# Reading the interface between a minibinder and a HicA toxin

The target, a HicA-family addiction module toxin from the Parcubacteria group: MPKLPAVKPRDFIRVVIKLGFFRHHKSQGSHIAMTHPDGRRVVVAMHAGRDIPKGTLYAMIKDLNISTSEFIDLL

The starting design, a 90-residue helical minibinder: MTEIERQLAEIGRGLERIQRERKTANRAELIQLRVETAKLLRRLLRVRRAAPNDPAAQRVVAELMRTIEKLVDFFEALGEIFYREDLANQ

The two are predicted to dock like this:
């Protein structure tokens, strides 16, 4: 099982852009909502300069419906 | 032609089509081209994993990855423009 590196919110957003997501205009505060035409949705908390907590990151990757290995390949 | 070579050629043709079509695409079409680029990226990553010990295939993979990165940069910039336009229309 590959281990996840430290990932910042902007790094996660670039990965989902590579997956075809786009930013939803109804984002709220420091949270950016990203949607995909196939119905997938993720929300990214933009805590300045902080890595996404690993447990949160694993859950976010699961919501993308891709493997951890595929996520790492997209970084 | 091996299966790996066939898949790389198909991905290459798809990317060339996207590069050509984005020049005249409207907003809805650009959104669709972004989705198609994402699908080609996922296919390319599968090919990269399938042929780890094939230097010729890996060189083509690297070339196509560079093309995809340029397209991703283009779609990221467009996404920011579209988002700002949508905010302005509220």
């Amino acid at each position: 099982m590959p281990k996840l590196p430290a990932v910042k919110p902007r790094d996660f957003i670039r990965v989902v852009i590579k997956l075809g997501f786009f930013r939803h205009h109804k984002s709220q505060g420091s949270h950016i909502a990203m949607t995909h035409p196939d119905g997938r949705r993720v929300v990214v908390a933009m805590h300045a300069g902080r890595d996404i907590p690993k447990g949160t990151l694993y859950a976010m990757i699961k919501d993308l419906n891709i493997s951890t290995s595929e996520f790492i390949d997209l970084l | 032609m091996t299966e790996i070579e066939r898949q790389l050629a198909e991905i290459g043709r798809g990317l060339e089509r996207i590069q050509r079509e984005r020049k005249t695409a409207n907003r809805a079409e650009l959104i669709q081209l972004r989705v198609e680029t994402a699908k080609l990226l996922r296919r390319l990553l599968r090919v990269r994993r399938a042929a780890p010990n094939d230097p010729a295939a890996q060189r083509v993979v690297a070339e196509l990855m560079r093309t995809i990165e340029k397209l991703v940069d283009f779609f990221e910039a467009l996404g920011e423009i579209f988002y700002r336009e949508d905010l302005a229309n509220q």

The site includes a helical stretch of the target carrying R14, I17, K18 and L19, a loop from G20 to S27, and a second helical patch with E70, D73 and L74. The binder's helix 2 runs from target F22 and P37 across to the acidic patch, while its helix 3 passes target R14 and K18 and reaches R23 and H25. Every structure and outcome here is computed, with nothing measured.

## Step 1: R49E and Y83V

Binder R49, in helix 2, forms a salt bridge with target D73. Binder Y83, in helix 3, hydrogen-bonds to target R23 and lies against R23 and H25. By the model, the variant is about as likely to bind as the start, which remains the running best. E49 puts like charges together and V83 keeps only R23, though binder E76 gains a salt bridge to target R10 that may compensate.

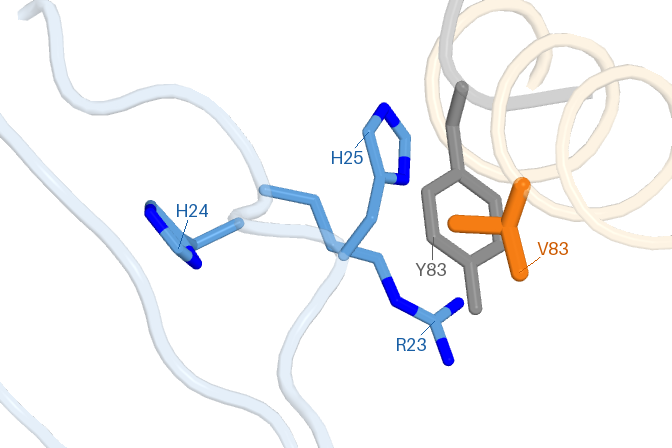
Y83V beside target R23, H24 and H25, with the old side chain gray, the new one orange and target residues blue. Only one of the repeated predictions is pictured each time, with dashes for its possible hydrogen bonds; the text goes by what most predictions agree on, which may be fewer bonds.

## Step 2: R49K and Y83M

The same partners are in play, target D73 for the arginine and R23 and H25 for the tyrosine. Predicted binding is essentially unchanged, and neither swap is kept. Lysine preserves the salt bridge and methionine rests on R23, again suggesting that the tyrosine's hydrogen bond is dispensable.

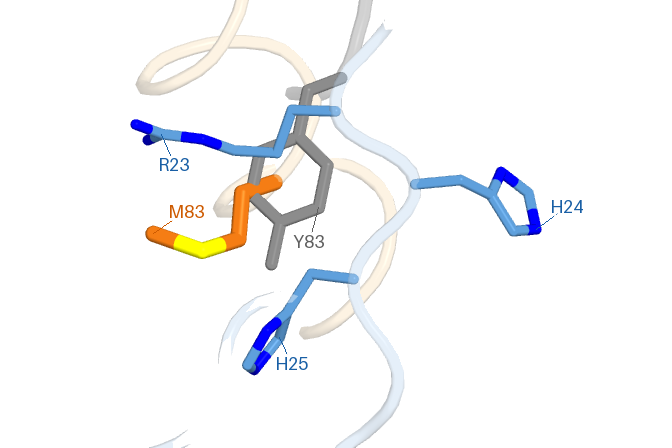
Y83M with target R23, H24 and H25.

## Step 3: R42S and L45Y

In helix 2, binder R42 pairs with target E70, near the like-charged target R40, and binder L45 nestles against target D73 and L74. These swaps are predicted to weaken binding severely and are dropped. The model cannot place the binder reliably. Serine is too short to replace the arginine, and tyrosine may crowd the leucine's spot, so either could be responsible.

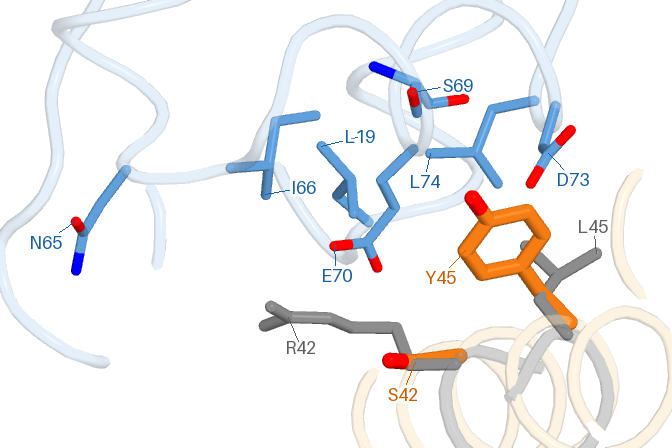
L45Y and R42S, overlaid on the earlier pose, with target L19, E70, D73 and L74.

## Step 4: V72N and Y83E

Binder V72, in helix 3, leans on target K18, while Y83 meets the target loop at R23 and H25. The variant is far inferior by the score and is discarded. No trustworthy pose emerges. Position 83 has already tolerated other side chains, which casts suspicion on a polar group at 72, although the new charge at 83 cannot be cleared.

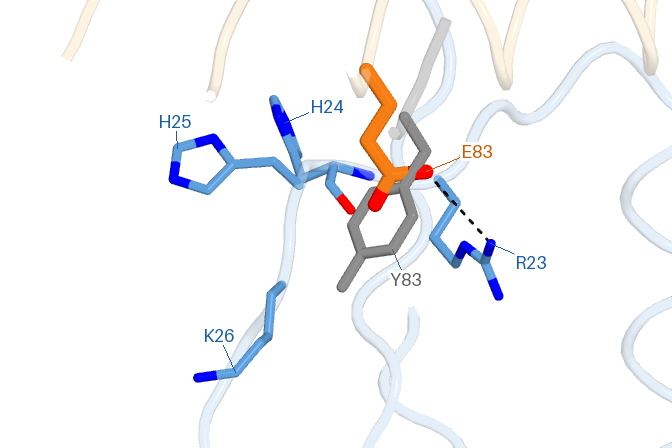
Y83E with target R23, H24, H25 and K26.

## Step 5: T37N and Y83F

Binder T37, in helix 2, has no steady target contact, and the second swap removes just the hydroxyl that Y83 offers target R23. The pair is predicted to stabilize the complex and becomes the running best. N37 also stays clear of the target, whereas F83 lies along target R23, H24 and H25. A closer fit of ring to loop is plausible, but the swaps are not tested separately.

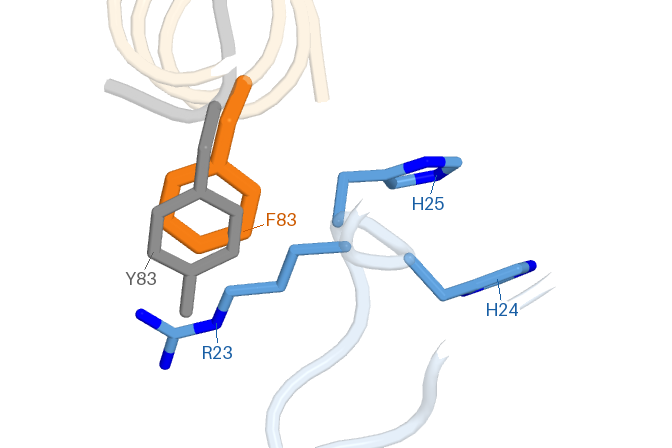
Y83F with target R23, H24 and H25.

## Step 6: R42H and D86E

Binder R42 now touches target L19 as well as pairing with E70, and binder D86, in helix 3, sits against target H25. By the model this variant is much less likely to bind, so it is set aside. E86 still meets H25, but H42 loses steady contact and binder F83 leaves target H24 and H25. Position 42 probably needs arginine's reach and charge, though the disturbed loop contacts may also count.

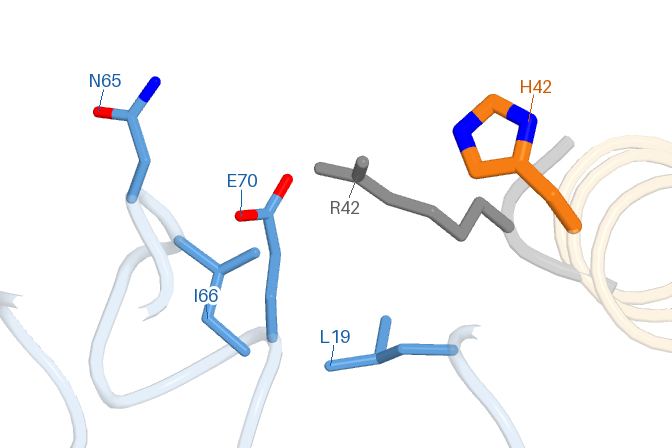
R42H with target L19, N65, I66 and E70.

## Step 7: Q19E and R34H

Binder Q19, in helix 1, makes no lasting contact with the target, while binder R34, in helix 2, lies over target G20 and F22. Together the swaps are predicted to strengthen binding greatly, giving a new running best. H34 keeps those neighbors, touches target I17 and hydrogen-bonds to its backbone, and binder I31 now meets target F22. A compact polar ring seems to suit the spot where the target helix turns into loop. E19 remains out of contact, though it could help indirectly.

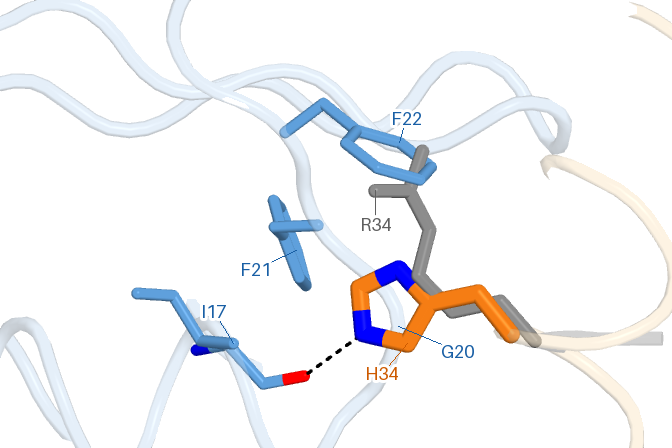
R34H with target I17, G20, F21 and F22.

## Step 8: H34D and D73W

Binder H34 occupies the niche by target I17, G20 and F22, and the binder's own D73, in helix 3, pairs with target R14. The change is predicted to destabilize the complex badly and is rejected. The pose becomes uncertain. Aspartate would offer no hydrogen-bond donor to a backbone carbonyl, while tryptophan trades a charge for bulk, and this step cannot separate the two.

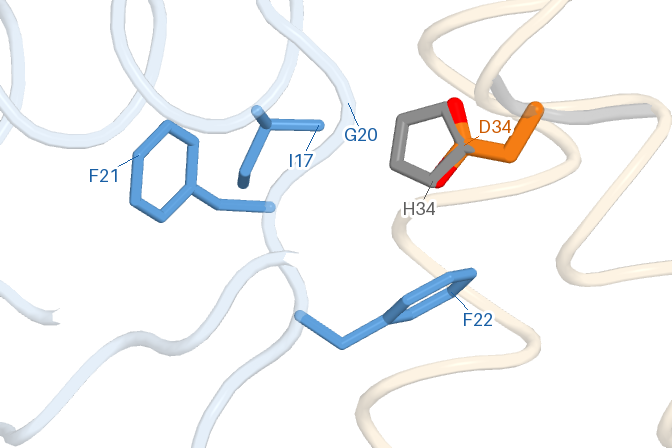
H34D, overlaid on the earlier pose, with target I17, G20, F21 and F22.

## Step 9: R49Q and F83Q

Binder R49 holds its salt bridge to target D73, and binder F83 covers target R23 to H25. The variant comes out level by the score, and the running best stays. Q49 only grazes D73. Q83 keeps the ring's neighbors and hydrogen-bonds to target S27 and the H24 backbone, so polar contacts can apparently stand in for an aromatic here.

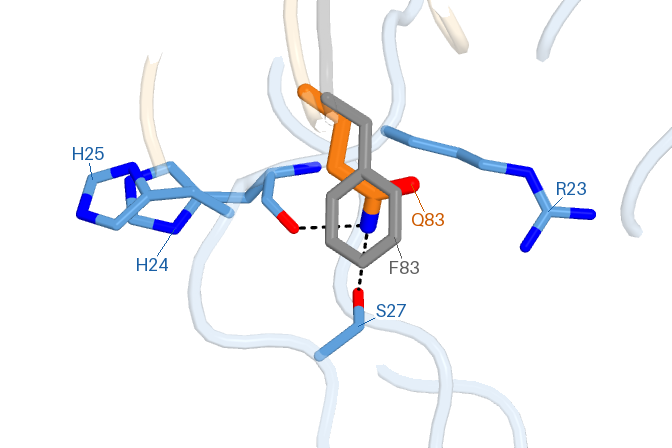
F83Q with target R23, H24, H25 and S27.

## Step 10: V72D and F75M

In helix 3, binder V72 sits against target R14 and K18, while binder F75 brushes target F22. Predicted binding weakens sharply, and both swaps are dropped. M75 is as marginal as before, but D72 scarcely reaches K18, and binder E69 and D73 lose their salt bridges. As with asparagine in step 4, the likely lesson is that position 72 needs a nonpolar group against the carbon stems of these basic residues.

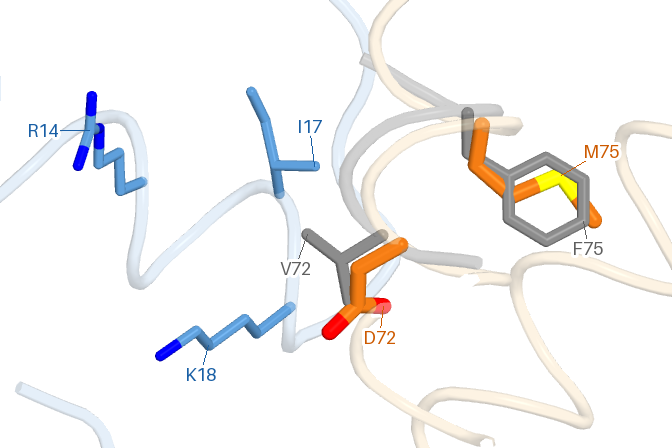
V72D and F75M with target R14, I17 and K18.

## Step 11: H34Y and E76K

Binder H34 bonds to the target I17 backbone, and binder E76, in helix 3, touches I17 and pairs with target R14. This variant is far less likely to bind, by the model, and is not kept. Y34 remains well engaged, hydrogen-bonding to the backbone of target I17 and F21. K76 still touches I17, but R14 loses its contacts with binder positions 69, 72, 73 and 76. Repulsion from the lysine is a reasonable guess, without excluding strain from the larger ring.

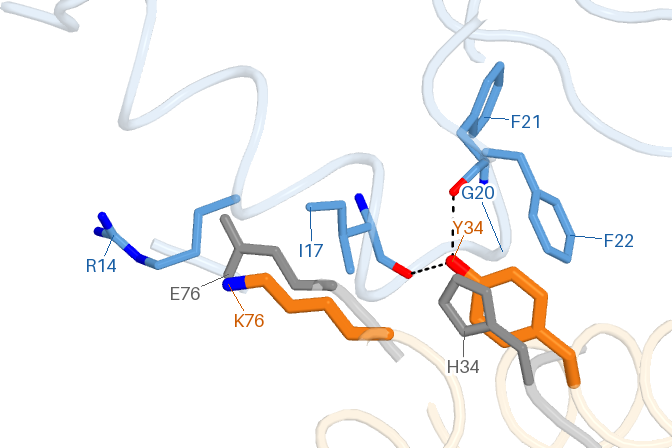
H34Y and E76K with target R14, I17, G20, F21 and F22.

## Step 12: R49K and Q90W

Binder R49 pairs with target D73, and Q90, at the binder's tip, touches target H25. The predicted stability of the complex hardly moves, so nothing is carried forward. K49 keeps the salt bridge and hydrogen-bonds to target S69, while W90 bonds to H25 and extends to target K26. The contacts do not explain why these additions bring no gain.

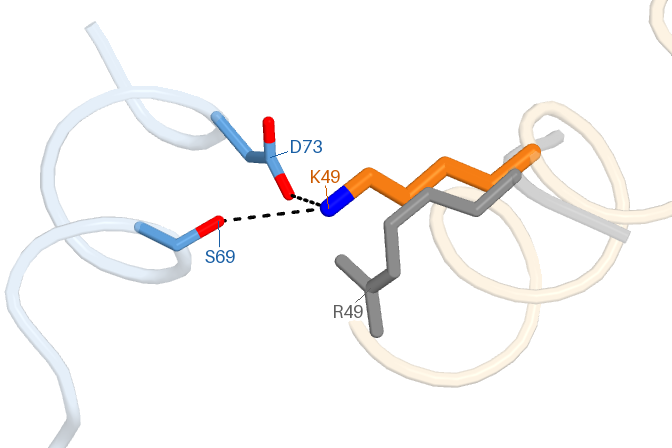
R49K with target S69 and D73.

## Step 13: H34I and D86Q

Binder H34 sits among target I17, G20 and F22, and binder D86 adjoins target H25. By the score the variant is greatly inferior, and it is discarded. The model settles on no dependable pose. Isoleucine's side chain cannot hydrogen-bond to the I17 backbone, which is a likely cause, but the swap at 86 may contribute.

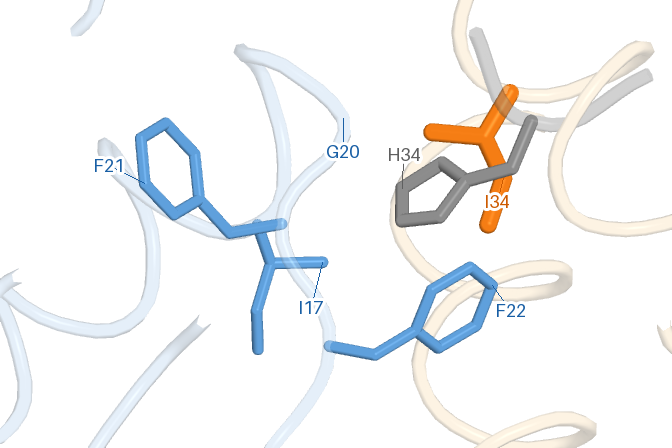
H34I, overlaid on the earlier pose, with target I17, G20, F21 and F22.

## Step 14: R49N and D73W

Both old residues form salt bridges, binder R49 with target D73 and binder D73 with target R14. The model finds binding about equally likely, leaving the running best in place. N49 hydrogen-bonds to target D73, W73 skims R14, and binder E69 loses its bridges to target R14 and K18. This tolerance points to H34D as the main problem in step 8, and suggests that lost bridges alone do not explain steps 10 and 11.

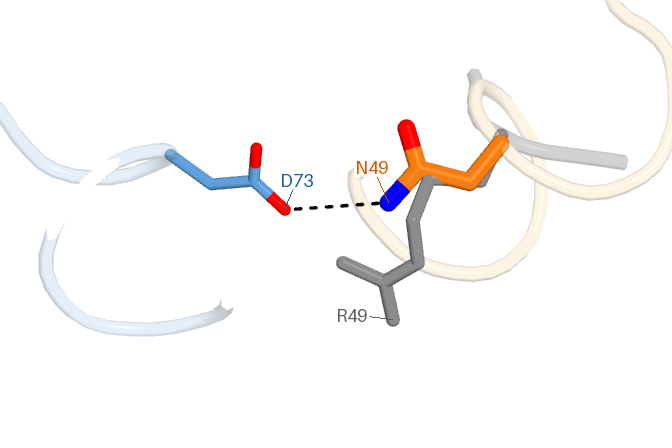
R49N with target D73.

## Step 15: I31Q and E76Q

Binder I31, in helix 2, rests on target F22, while binder E76 meets target R14 and I17. Predicted binding is much the same, and neither swap is adopted. Q31 makes only slight contact with F22, and Q76 keeps I17 while hydrogen-bonding to R14. A neutral partner for that arginine seems sufficient.

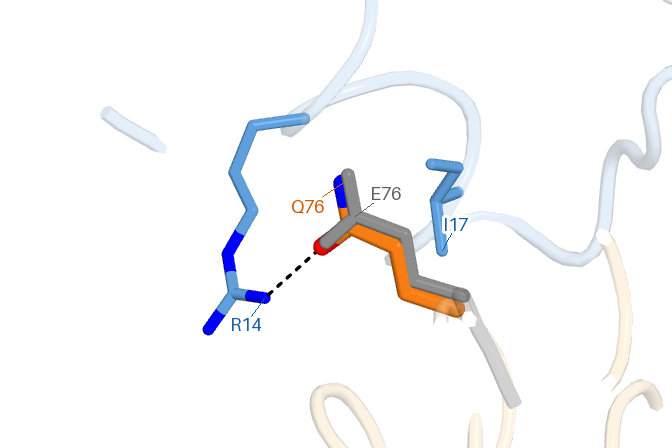
E76Q with target R14 and I17.

## Step 16: I31T and L45V

Binder I31 contacts target F22, and binder L45 spans target D73 and L74. The result is a near tie by the score, so the running best holds. T31 keeps F22, V45 keeps only D73, and binder R48 gains a hydrogen bond to the target D73 backbone. Smaller side chains appear acceptable at both positions.

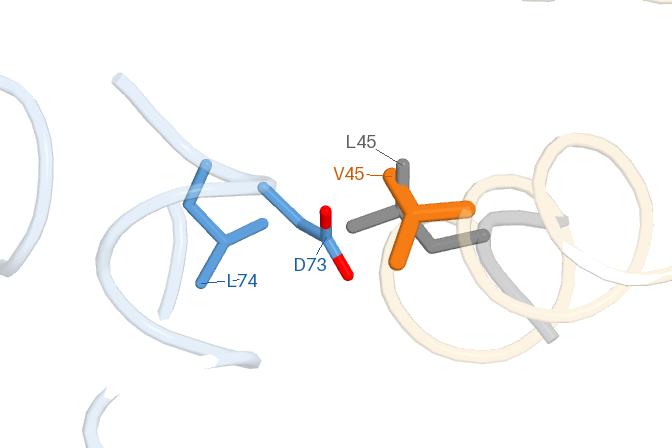
L45V with target D73 and L74.

## Step 17: G79L and E80P

In helix 3, binder G79 is just within reach of target F22, and binder E80 forms a salt bridge with target R23. These swaps are predicted to destabilize the complex and are left out. L79 contacts target I17 and F22, but binder H34 loses F22 and P80 has no steady partner. Leucine may crowd the histidine, and proline may distort the helix as well as removing the bridge.

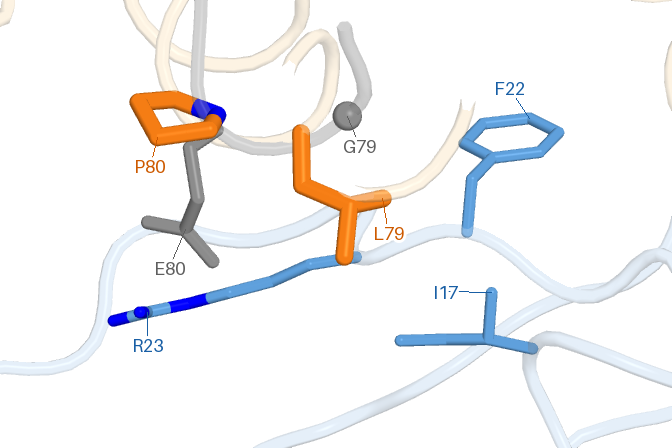
G79L and E80P with target I17, F22 and R23.

## What this target wants

The best design overall comes from step 7. It carries Q19E, R34H, T37N and Y83F and, by the model, is far more likely to bind than the start.

Its sequence: MTEIERQLAEIGRGLERIERERKTANRAELIQLHVENAKLLRRLLRVRRAAPNDPAAQRVVAELMRTIEKLVDFFEALGEIFFREDLANQ

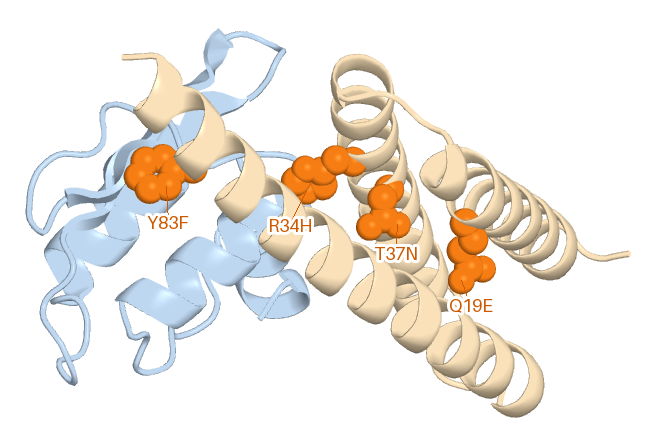
The final complex, with the target pale blue, the binder pale orange and side chains changed from the start as orange spheres.

The predictions favor histidine at binder position 34, bonded to the target I17 backbone beside G20 and F22. They also favor arginine at binder 42 opposite target E70, and a small nonpolar residue at binder 72 against target R14 and K18. Binder 76 can be acidic or a neutral hydrogen-bond partner for R14, and phenylalanine or glutamine at binder 83 suits the target's R23 to H25 loop. Binder A38 and L41, never varied, supply nonpolar contact with target L19 and L74.

Binder positions 31, 49, 73 and 90 look permissive, and several salt bridges can go at little predicted cost. The models argue against replacing binder H34 or R42, a polar residue at 72, a positive charge at 76, a large ring at 45, and leucine at 79 with proline at 80. Each warning is an inference from paired swaps.